Student: One arginine on a target loop pairs with two binder aspartates at once in the starting model. The target is a DUF1971 domain-containing protein from Paracoccus: MKRPDWPVDAVPYRRTPEFDETTVPKGLLRAHSTRDKTWARLHVLDGRLIFRDLIDGAELVLEPGIHPLIHPQRLHEVAILGSVRFFVEFCVRPGDSPPRT

The binder is a nanobody, numbered sequentially along its chain: QVQLQESGGGLVQAGGSLRLSCTASGRTSSIDAMGWFRQAPGKDREFVAAISVSDGSTDNAGSVKGRFTISRDNAKNTVYLQMNSLKPEDTAVYYCAAAHWYGSKDPDFYSYWGQGTQVTVSS

This is the structural model for those sequences.
């Protein structure tokens, strides 16, 4: 299921390396959030993840092409269903990102 | 793919100061946070301080606030922990750690760890 999701002015500013089921930081598998003003999007490249929004209780099976918007400070977690490759993309609104030079 | 090397530990009397250094090497462009944790004998690893690589924001544990300062070298890839007014309860192995994003005090978000450096504060 896809959501209308991005603020129209949010821009990506960084991404993580690819993780797999053995390299995913364990903290993602428990309740956590991004910091204030930091949006995130999970990008599954292969395989599947379970995404659980802990505020509204929604669960999604994430596959390539399904990219939930993670709002700043919104509590969530993921679960591993088997082999997977994914990365996390971070976004800010233009006035909130420090320049990286 | 990232290696962390700490230095600066040692023995110091209570009230004294030490400065720890940590240099990251390897594929460091993916690192967004560097910080310090410590572990005293018989205790869990405890958050000390962290700094954001992208904007320089810092966070400190309450127990060290006002005494410890984390900073980042302009030459990049090196962070420091300035430890002032040291107390015997600061005695621990101090670990440098790095993560792919900043914002958590939970060691489970830190993907890379140094081998640790001993800090001993005598009374």
């Amino acid at each position: 299921m896809k959501r209308p999701d991005w603020p129209v002015d949010a821009v990506p500013y960084r991404r993580t390396p690819e993780f797999d089921e053995t390299t995913v930081p364990k903290g993602l598998l428990r309740a956590h959030s991004t910091r204030d003003k930091t949006w995130a999007r999970l990008h599954v490249l292969d395989g599947r993840l379970i995404f659980r929004d802990l505020i509204d209780g929604a669960e999604l099976v994430l596959e390539p092409g399904i990219h939930p918007l993670i709002h700043p400070q919104r509590l969530h977690e993921v679960a591993i269903l088997g082999s997977v490759r994914f990365f996390v993309e971070f976004c800010v609104r233009p006035g909130d990102s420090p320049p990286r030079t | 793919q990232v290696q962390l090397q700490e230095s600066g530990g040692g023995l110091v009397q209570a009230g004294g100061s030490l400065r720890l250094s940590c240099t990251a090497s390897g594929r460091t462009s993916s690192i967004d946070a560097m910080g310090w944790f410590r572990q005293a004998p018989g205790k869990d690893r405890e958050f000390v301080a962290a700094i954001s690589v992208s904007d320089g924001s810092t966070d400190n544990a309450g127990s060290v606030k006002g005494r410890f300062t984390i900073s980042r070298d302009n030459a990049k890839n090196t962070v420091y922990l300035q430890m002032n007014s040291l107390k015997p309860e600061d005695t621990a192995v101090y670990y440098c750690a790095a993560a792919h994003w900043y914002g958590s005090k939970d060691p489970d978000f830190y993907s890379y760890w140094g081998q640790g450096t001993q800090v001993t504060v005598s009374s």

Tutor: That is the target's Arg30, paired with binder Asp106 and Asp108 in CDR3. CDR1 and CDR2 meet the target's Arg14 and Arg35, respectively. Every structure and every change in binding here comes from computation, not measurement.

Student: Does the binder gain or lose affinity with Val53Trp + Trp101Phe?

Tutor: It gains a great deal of predicted affinity, and this candidate becomes the incumbent. In CDR3, Phe101 keeps tryptophan's contacts with target Thr16, Phe19, Pro25, Leu28 and Phe90 and adds Val88, so the smaller ring may fit this greasy pocket better. In CDR2, Trp53 grazes target Pro99, where valine had no steady contact. Binder Ser30 loses target Pro17. Neither swap can claim the gain alone.

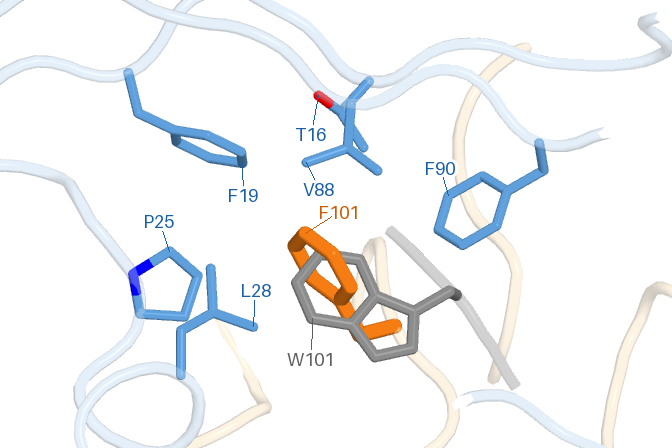
Trp101Phe among target Thr16, Phe19, Pro25, Leu28, Val88 and Phe90, with the old side chain gray, the new one orange and target residues blue. Each close-up shows one of several predicted models, with close polar atoms joined by dashes; the discussion ignores those that don't recur across predictions.

Student: Would Trp53Leu bind any differently from the incumbent?

Tutor: Yes, more weakly in the prediction. A glancing contact with target Pro99 gives way to one with Arg100, which hardly explains the loss. Trp53 stays.

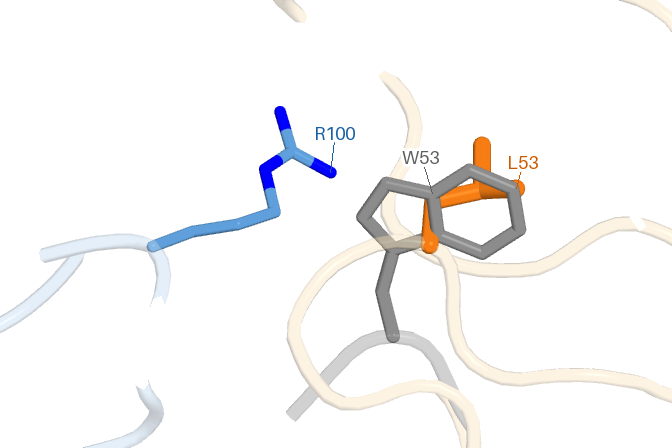
Trp53Leu beside target Arg100.

Student: Is Asp108Gly + Phe109Tyr favourable or unfavourable?

Tutor: Strongly unfavourable, as modelled. Gly108 keeps the backbone hydrogen bonds to target Lys26 and Gly27, but loses the Arg30 salt bridge and the packing against Lys26 and Arg30. Tyr109 still meets target Gly27 and His32 but leaves Leu28. Either loss could matter.

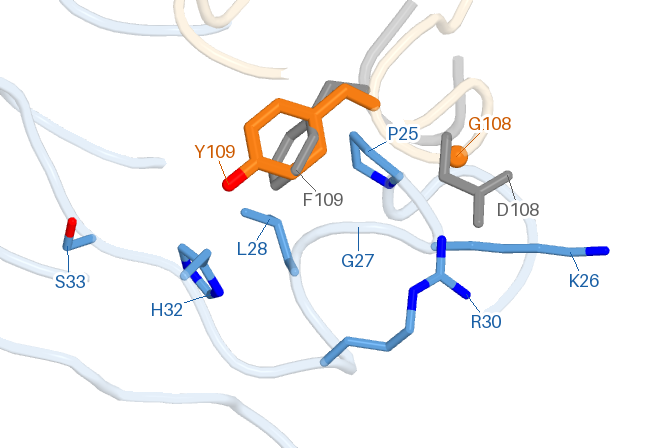
Asp108Gly + Phe109Tyr near target Lys26, Gly27, Leu28, Arg30 and His32.

Student: Verdict on Asp55Val?

Tutor: Predicted to be very detrimental. In the incumbent this CDR2 aspartate only brushes target Arg35, yet with valine the binder cannot be placed reliably. Perhaps polarity or loop shape matters here, but so faint a contact cannot tell us.

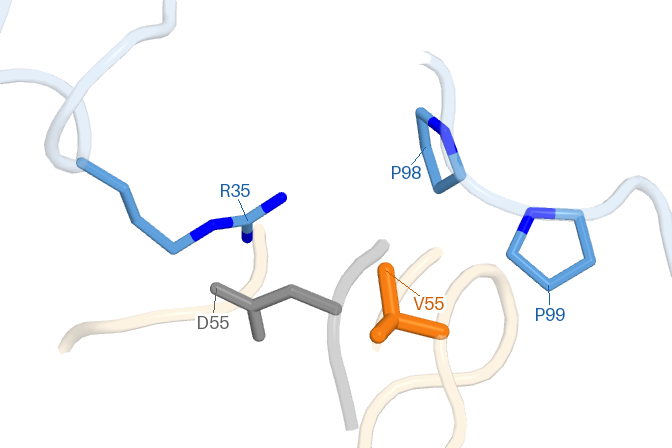
Asp55Val near target Arg35, Pro98 and Pro99.

Student: How would you describe the impact of Asp32Asn + Phe109Leu?

Tutor: Very negative, most likely, and the model finds no convincing arrangement. In the incumbent, binder Asp32 in CDR1 forms salt bridges with target Arg14 and Arg35, while Phe109 lies against target Gly27, Leu28 and His32. Asparagine lacks the charge and leucine the ring, and their effects cannot be separated here.

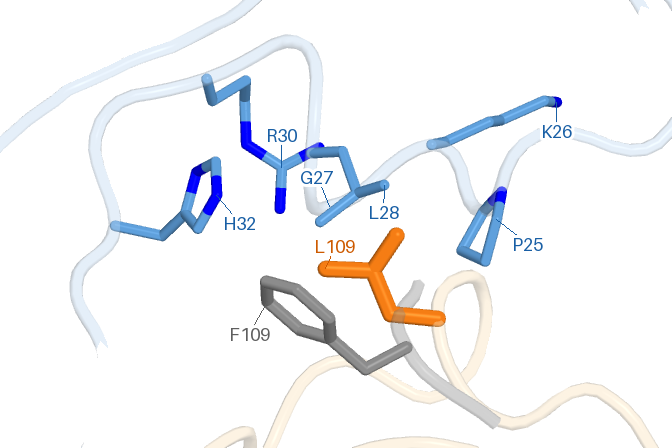
Phe109Leu, with the variant laid onto the earlier design's pose, near target Gly27, Leu28 and His32.

Student: Does Ser29Phe + Ser52His gain or lose affinity?

Tutor: It gains computed affinity and takes over as the incumbent. Ser52 in CDR2 scarcely reached target Arg35, whereas the longer histidine hydrogen-bonds to it and rests against it. Position 29 in CDR1 has no steady contact before or after. That points toward His52, though the swaps come together.

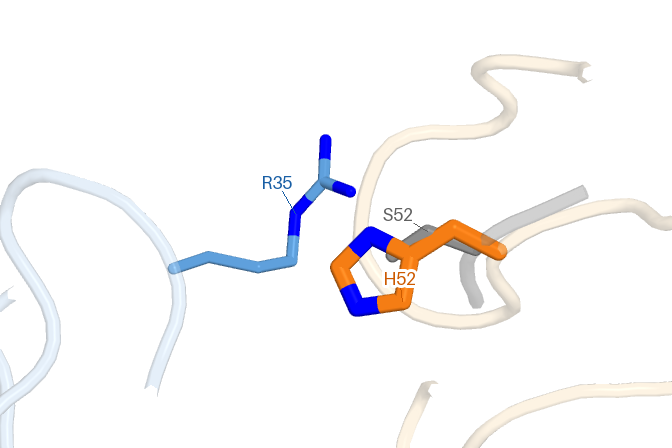
Ser52His beside target Arg35.

Student: Would Phe109Leu alone make any difference?

Tutor: Yes, weaker binding is expected. Here the phenylalanine contacts target Gly27 and His32, and leucine contacts Gly27 and Leu28. Binder Ser54 gains a hydrogen bond to target Arg35, apparently too little to offset the loss of a flat ring against histidine. Phe109 stays.

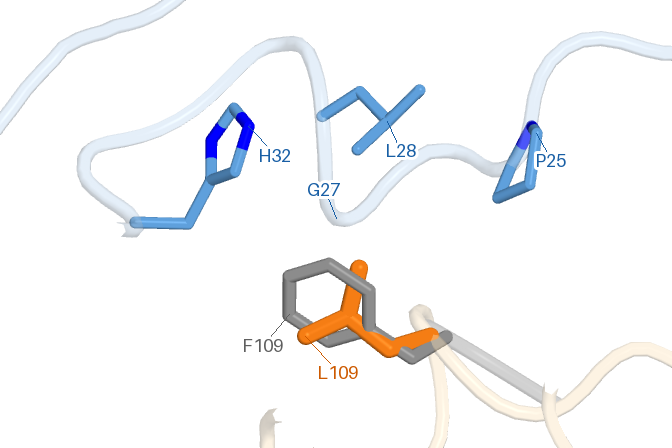
Phe109Leu near target Gly27, Leu28 and His32.

Student: Is Ile31Tyr favourable or unfavourable?

Tutor: Favourable in the model, so it joins the incumbent. This CDR1 position goes from no steady contact to skimming target Arg14. Binder Asp32 gains a salt bridge to target Arg35 but stops packing on Arg14, Asp55 loses its bridge to Arg35, and Phe109 regains target Leu28. The benefit may be indirect, through how the loops settle.

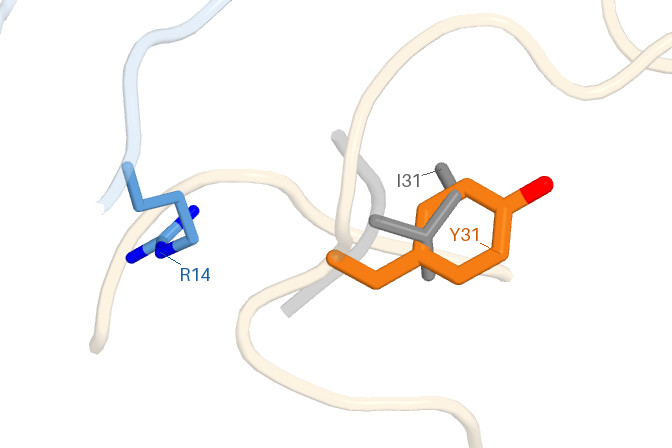
Ile31Tyr beside target Arg14.

Student: Verdict on Asp32Gly + Trp53Ile?

Tutor: Highly detrimental, by prediction. Glycine gives up the salt bridges to target Arg14 and Arg35, and isoleucine loses tryptophan's light touch on target Thr101. Binder Tyr31 now leans on Arg14, but Ser30 loses its hydrogen bond there and His52 lets go of Arg35. Asp32 plausibly organizes both arginines, though position 53 may contribute.

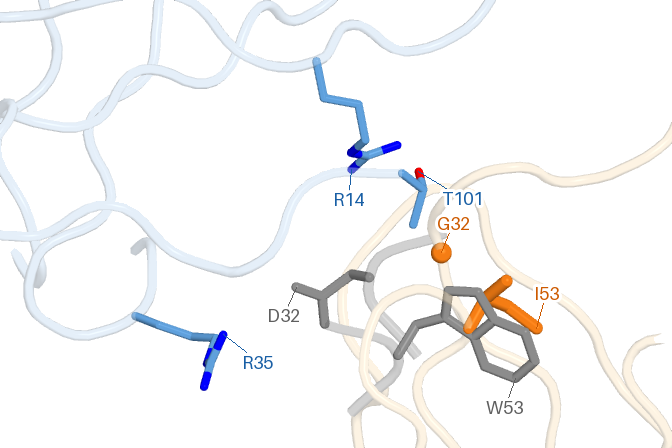
Asp32Gly + Trp53Ile near target Arg14, Arg35 and Thr101.

Student: What is the impact of Ser30Gln + Phe101Trp?

Tutor: Strongly negative in the calculation. Binder Gln30 loses serine's backbone hydrogen bond and packing with target Arg14, only grazing it and Arg100. Trp101 keeps target Leu28, Val88 and Phe90 and adds His32, but leaves Thr16, Phe19 and Pro25, as though the larger ring has to shift. Target Arg35 also trades its bonds with binder Asp32 and His52 for a bridge to Asp55.

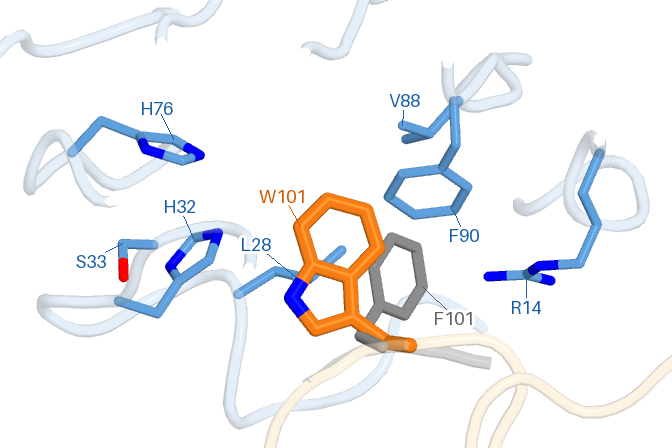
Phe101Trp near target Leu28, His32, Val88 and Phe90.

Student: Does Ser30Gln + His52Trp gain or lose affinity?

Tutor: It loses much of its predicted affinity. Gln30 again forfeits the hydrogen bond to target Arg14, and bulky Trp52 hardly meets target Arg35, where histidine bonded and packed. Binder Ser54 and Asp55 pick up Arg35, without rescuing the candidate. Since Gln30 features in both setbacks, neither tryptophan can be blamed alone.

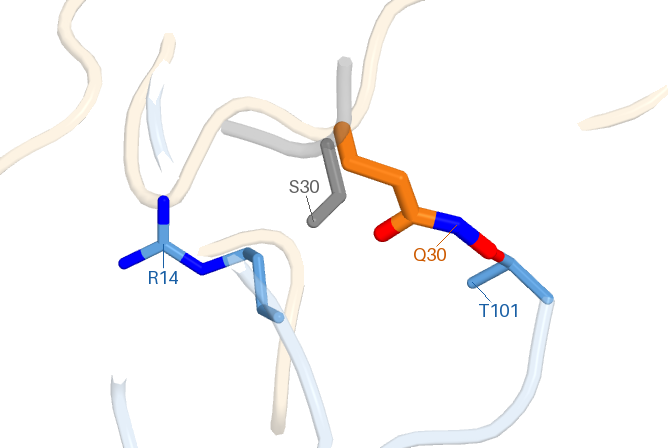
Ser30Gln near target Arg14 and Thr101.

Student: Would Tyr31Leu + His52Ser bind any differently?

Tutor: Yes, more weakly, according to the model. Leucine skims target Arg14 much as tyrosine does, and binder Asp32 gains packing there, but serine gives up histidine's hydrogen bond and packing with target Arg35. That is the clearer loss, although Tyr31 has already shown a benefit of its own.

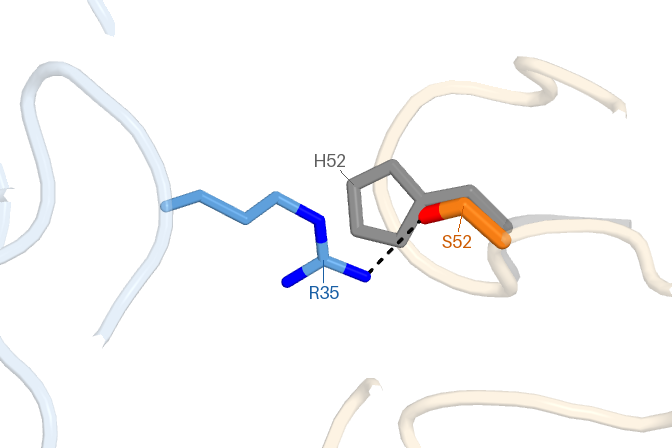
His52Ser beside target Arg35.

Student: Is Phe109Leu favourable or unfavourable now that Tyr31 is present?

Tutor: The prediction is again unfavourable. Leucine keeps target Gly27 and Leu28 but misses His32, supporting the idea that the ring matters there.

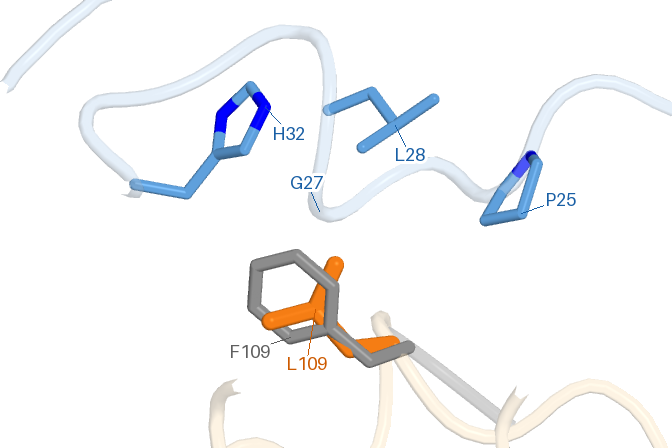
Phe109Leu near target Pro25, Gly27, Leu28 and His32.

Student: Verdict on His100Arg + Asp108Asn?

Tutor: Severely detrimental as computed, with no dependable placement of the binder. In the incumbent, His100 in CDR3 makes a backbone hydrogen bond to target Arg14 and lies against Thr16, Pro17 and Phe19. Arginine would bring positive charge toward an arginine-rich surface, while Asn108 cannot form the salt bridge to target Arg30. Both are plausible causes.

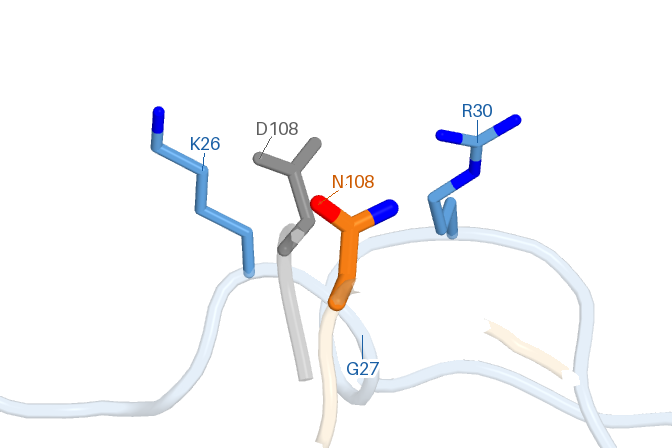
Asp108Asn near target Lys26, Gly27 and Arg30.

Student: How would you describe the impact of Asp55Glu + Asp108Gly?

Tutor: Very negative, the model suggests. Glu55 keeps the charge and brushes target Arg35, where aspartate now has no steady contact. Gly108 again retains its backbone bonds but loses the packing on target Lys26 and Arg30 and the salt bridge. That loss looks the likelier cause, though Glu55 may share the blame.

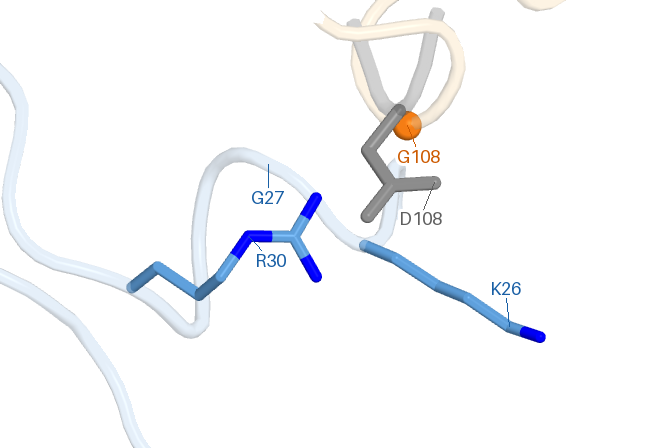
Asp108Gly near target Lys26, Gly27 and Arg30.

Student: Does Tyr112Ala gain or lose affinity?

Tutor: It loses predicted affinity. This CDR3 tyrosine only grazes target Pro17, and alanine has no steady contact, while binder Asp32 gains packing on target Arg14. The ring may also support its own loop, but the contacts alone explain little.

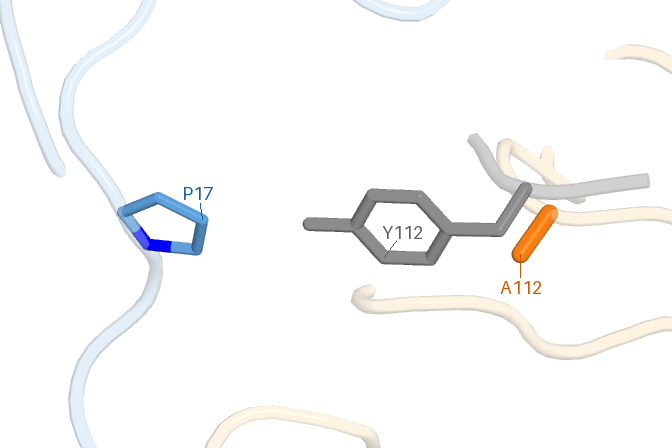
Tyr112Ala beside target Pro17.

Student: Would Tyr31Glu + Asp55Leu bind any differently?

Tutor: Yes, it is expected to bind far more weakly, and no trustworthy pose emerges. Tyr31 only skims target Arg14 and Asp55 has no steady partner, so contacts don't account for it. The result echoes Asp55Val, another greasy replacement, but Glu31 could also be responsible.

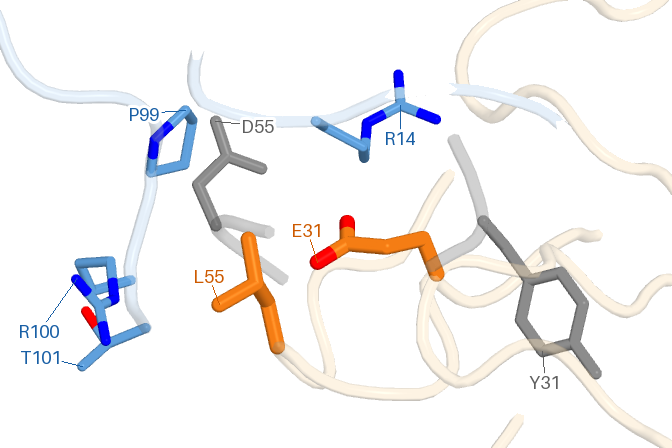
Tyr31Glu + Asp55Leu near target Arg14, Pro99, Arg100 and Thr101.

Student: Is Ala33Thr + Phe109Met favourable or unfavourable?

Tutor: Unfavourable, as predicted by the model. Methionine, like leucine, reaches target Gly27 and Leu28 but not His32. In CDR1, Thr33 loses alanine's faint contact with target Arg35, and binder His52 loses its hydrogen bond to that arginine. Either swap could be costly.

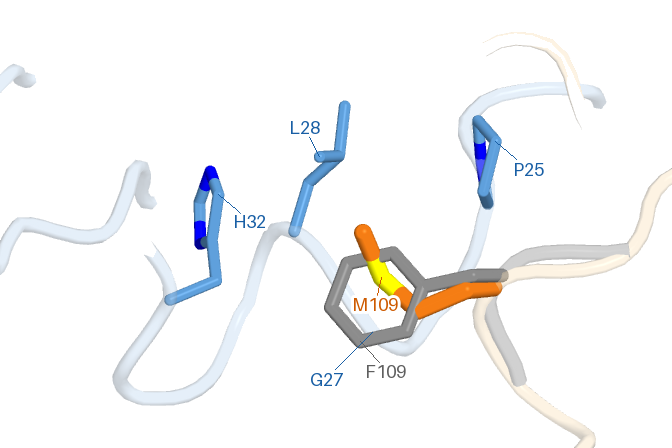
Phe109Met near target Gly27, Leu28 and His32.

Student: Which design comes out best overall?

Tutor: The incumbent carrying Ser29Phe + Ile31Tyr + Ser52His + Val53Trp + Trp101Phe. It is predicted to bind far better than the start, with a confidently modelled interface in which Phe29 now rests on target Thr16 and Pro17. Its sequence is: QVQLQESGGGLVQAGGSLRLSCTASGRTFSYDAMGWFRQAPGKDREFVAAIHWSDGSTDNAGSVKGRFTISRDNAKNTVYLQMNSLKPEDTAVYYCAAAHFYGSKDPDFYSYWGQGTQVTVSS

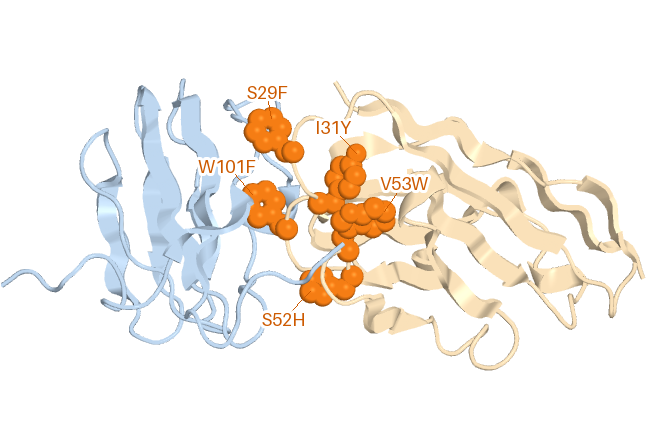
The whole final complex, with the target pale blue, the binder pale orange and side chains that differ from the start as orange spheres.

Student: So what does this target want from a binder?

Tutor: The predictions favor aromatic rings on its greasy surfaces and acidic or hydrogen-bonding partners for its arginines. Binder Phe101 fills the pocket around target Phe19, Leu28, Val88 and Phe90, Phe109 reaches target His32, and His100 covers target Thr16, Pro17 and Phe19. Target Arg30 takes binder Asp106 and Asp108, Arg14 takes Asp32 and the backbone bond with Ser30, and Arg35 takes Asp32 and His52. The predictions also favor keeping binder Tyr31, Trp53, Asp55 and Tyr112, despite their sparse contacts.

They argue against a non-aromatic side chain at binder position 109 or a greasy one at 55. With less certainty, because those swaps come in pairs, they also discourage removing the charge at 32 or 108, enlarging 30 or 101, replacing His52, or putting arginine at 100.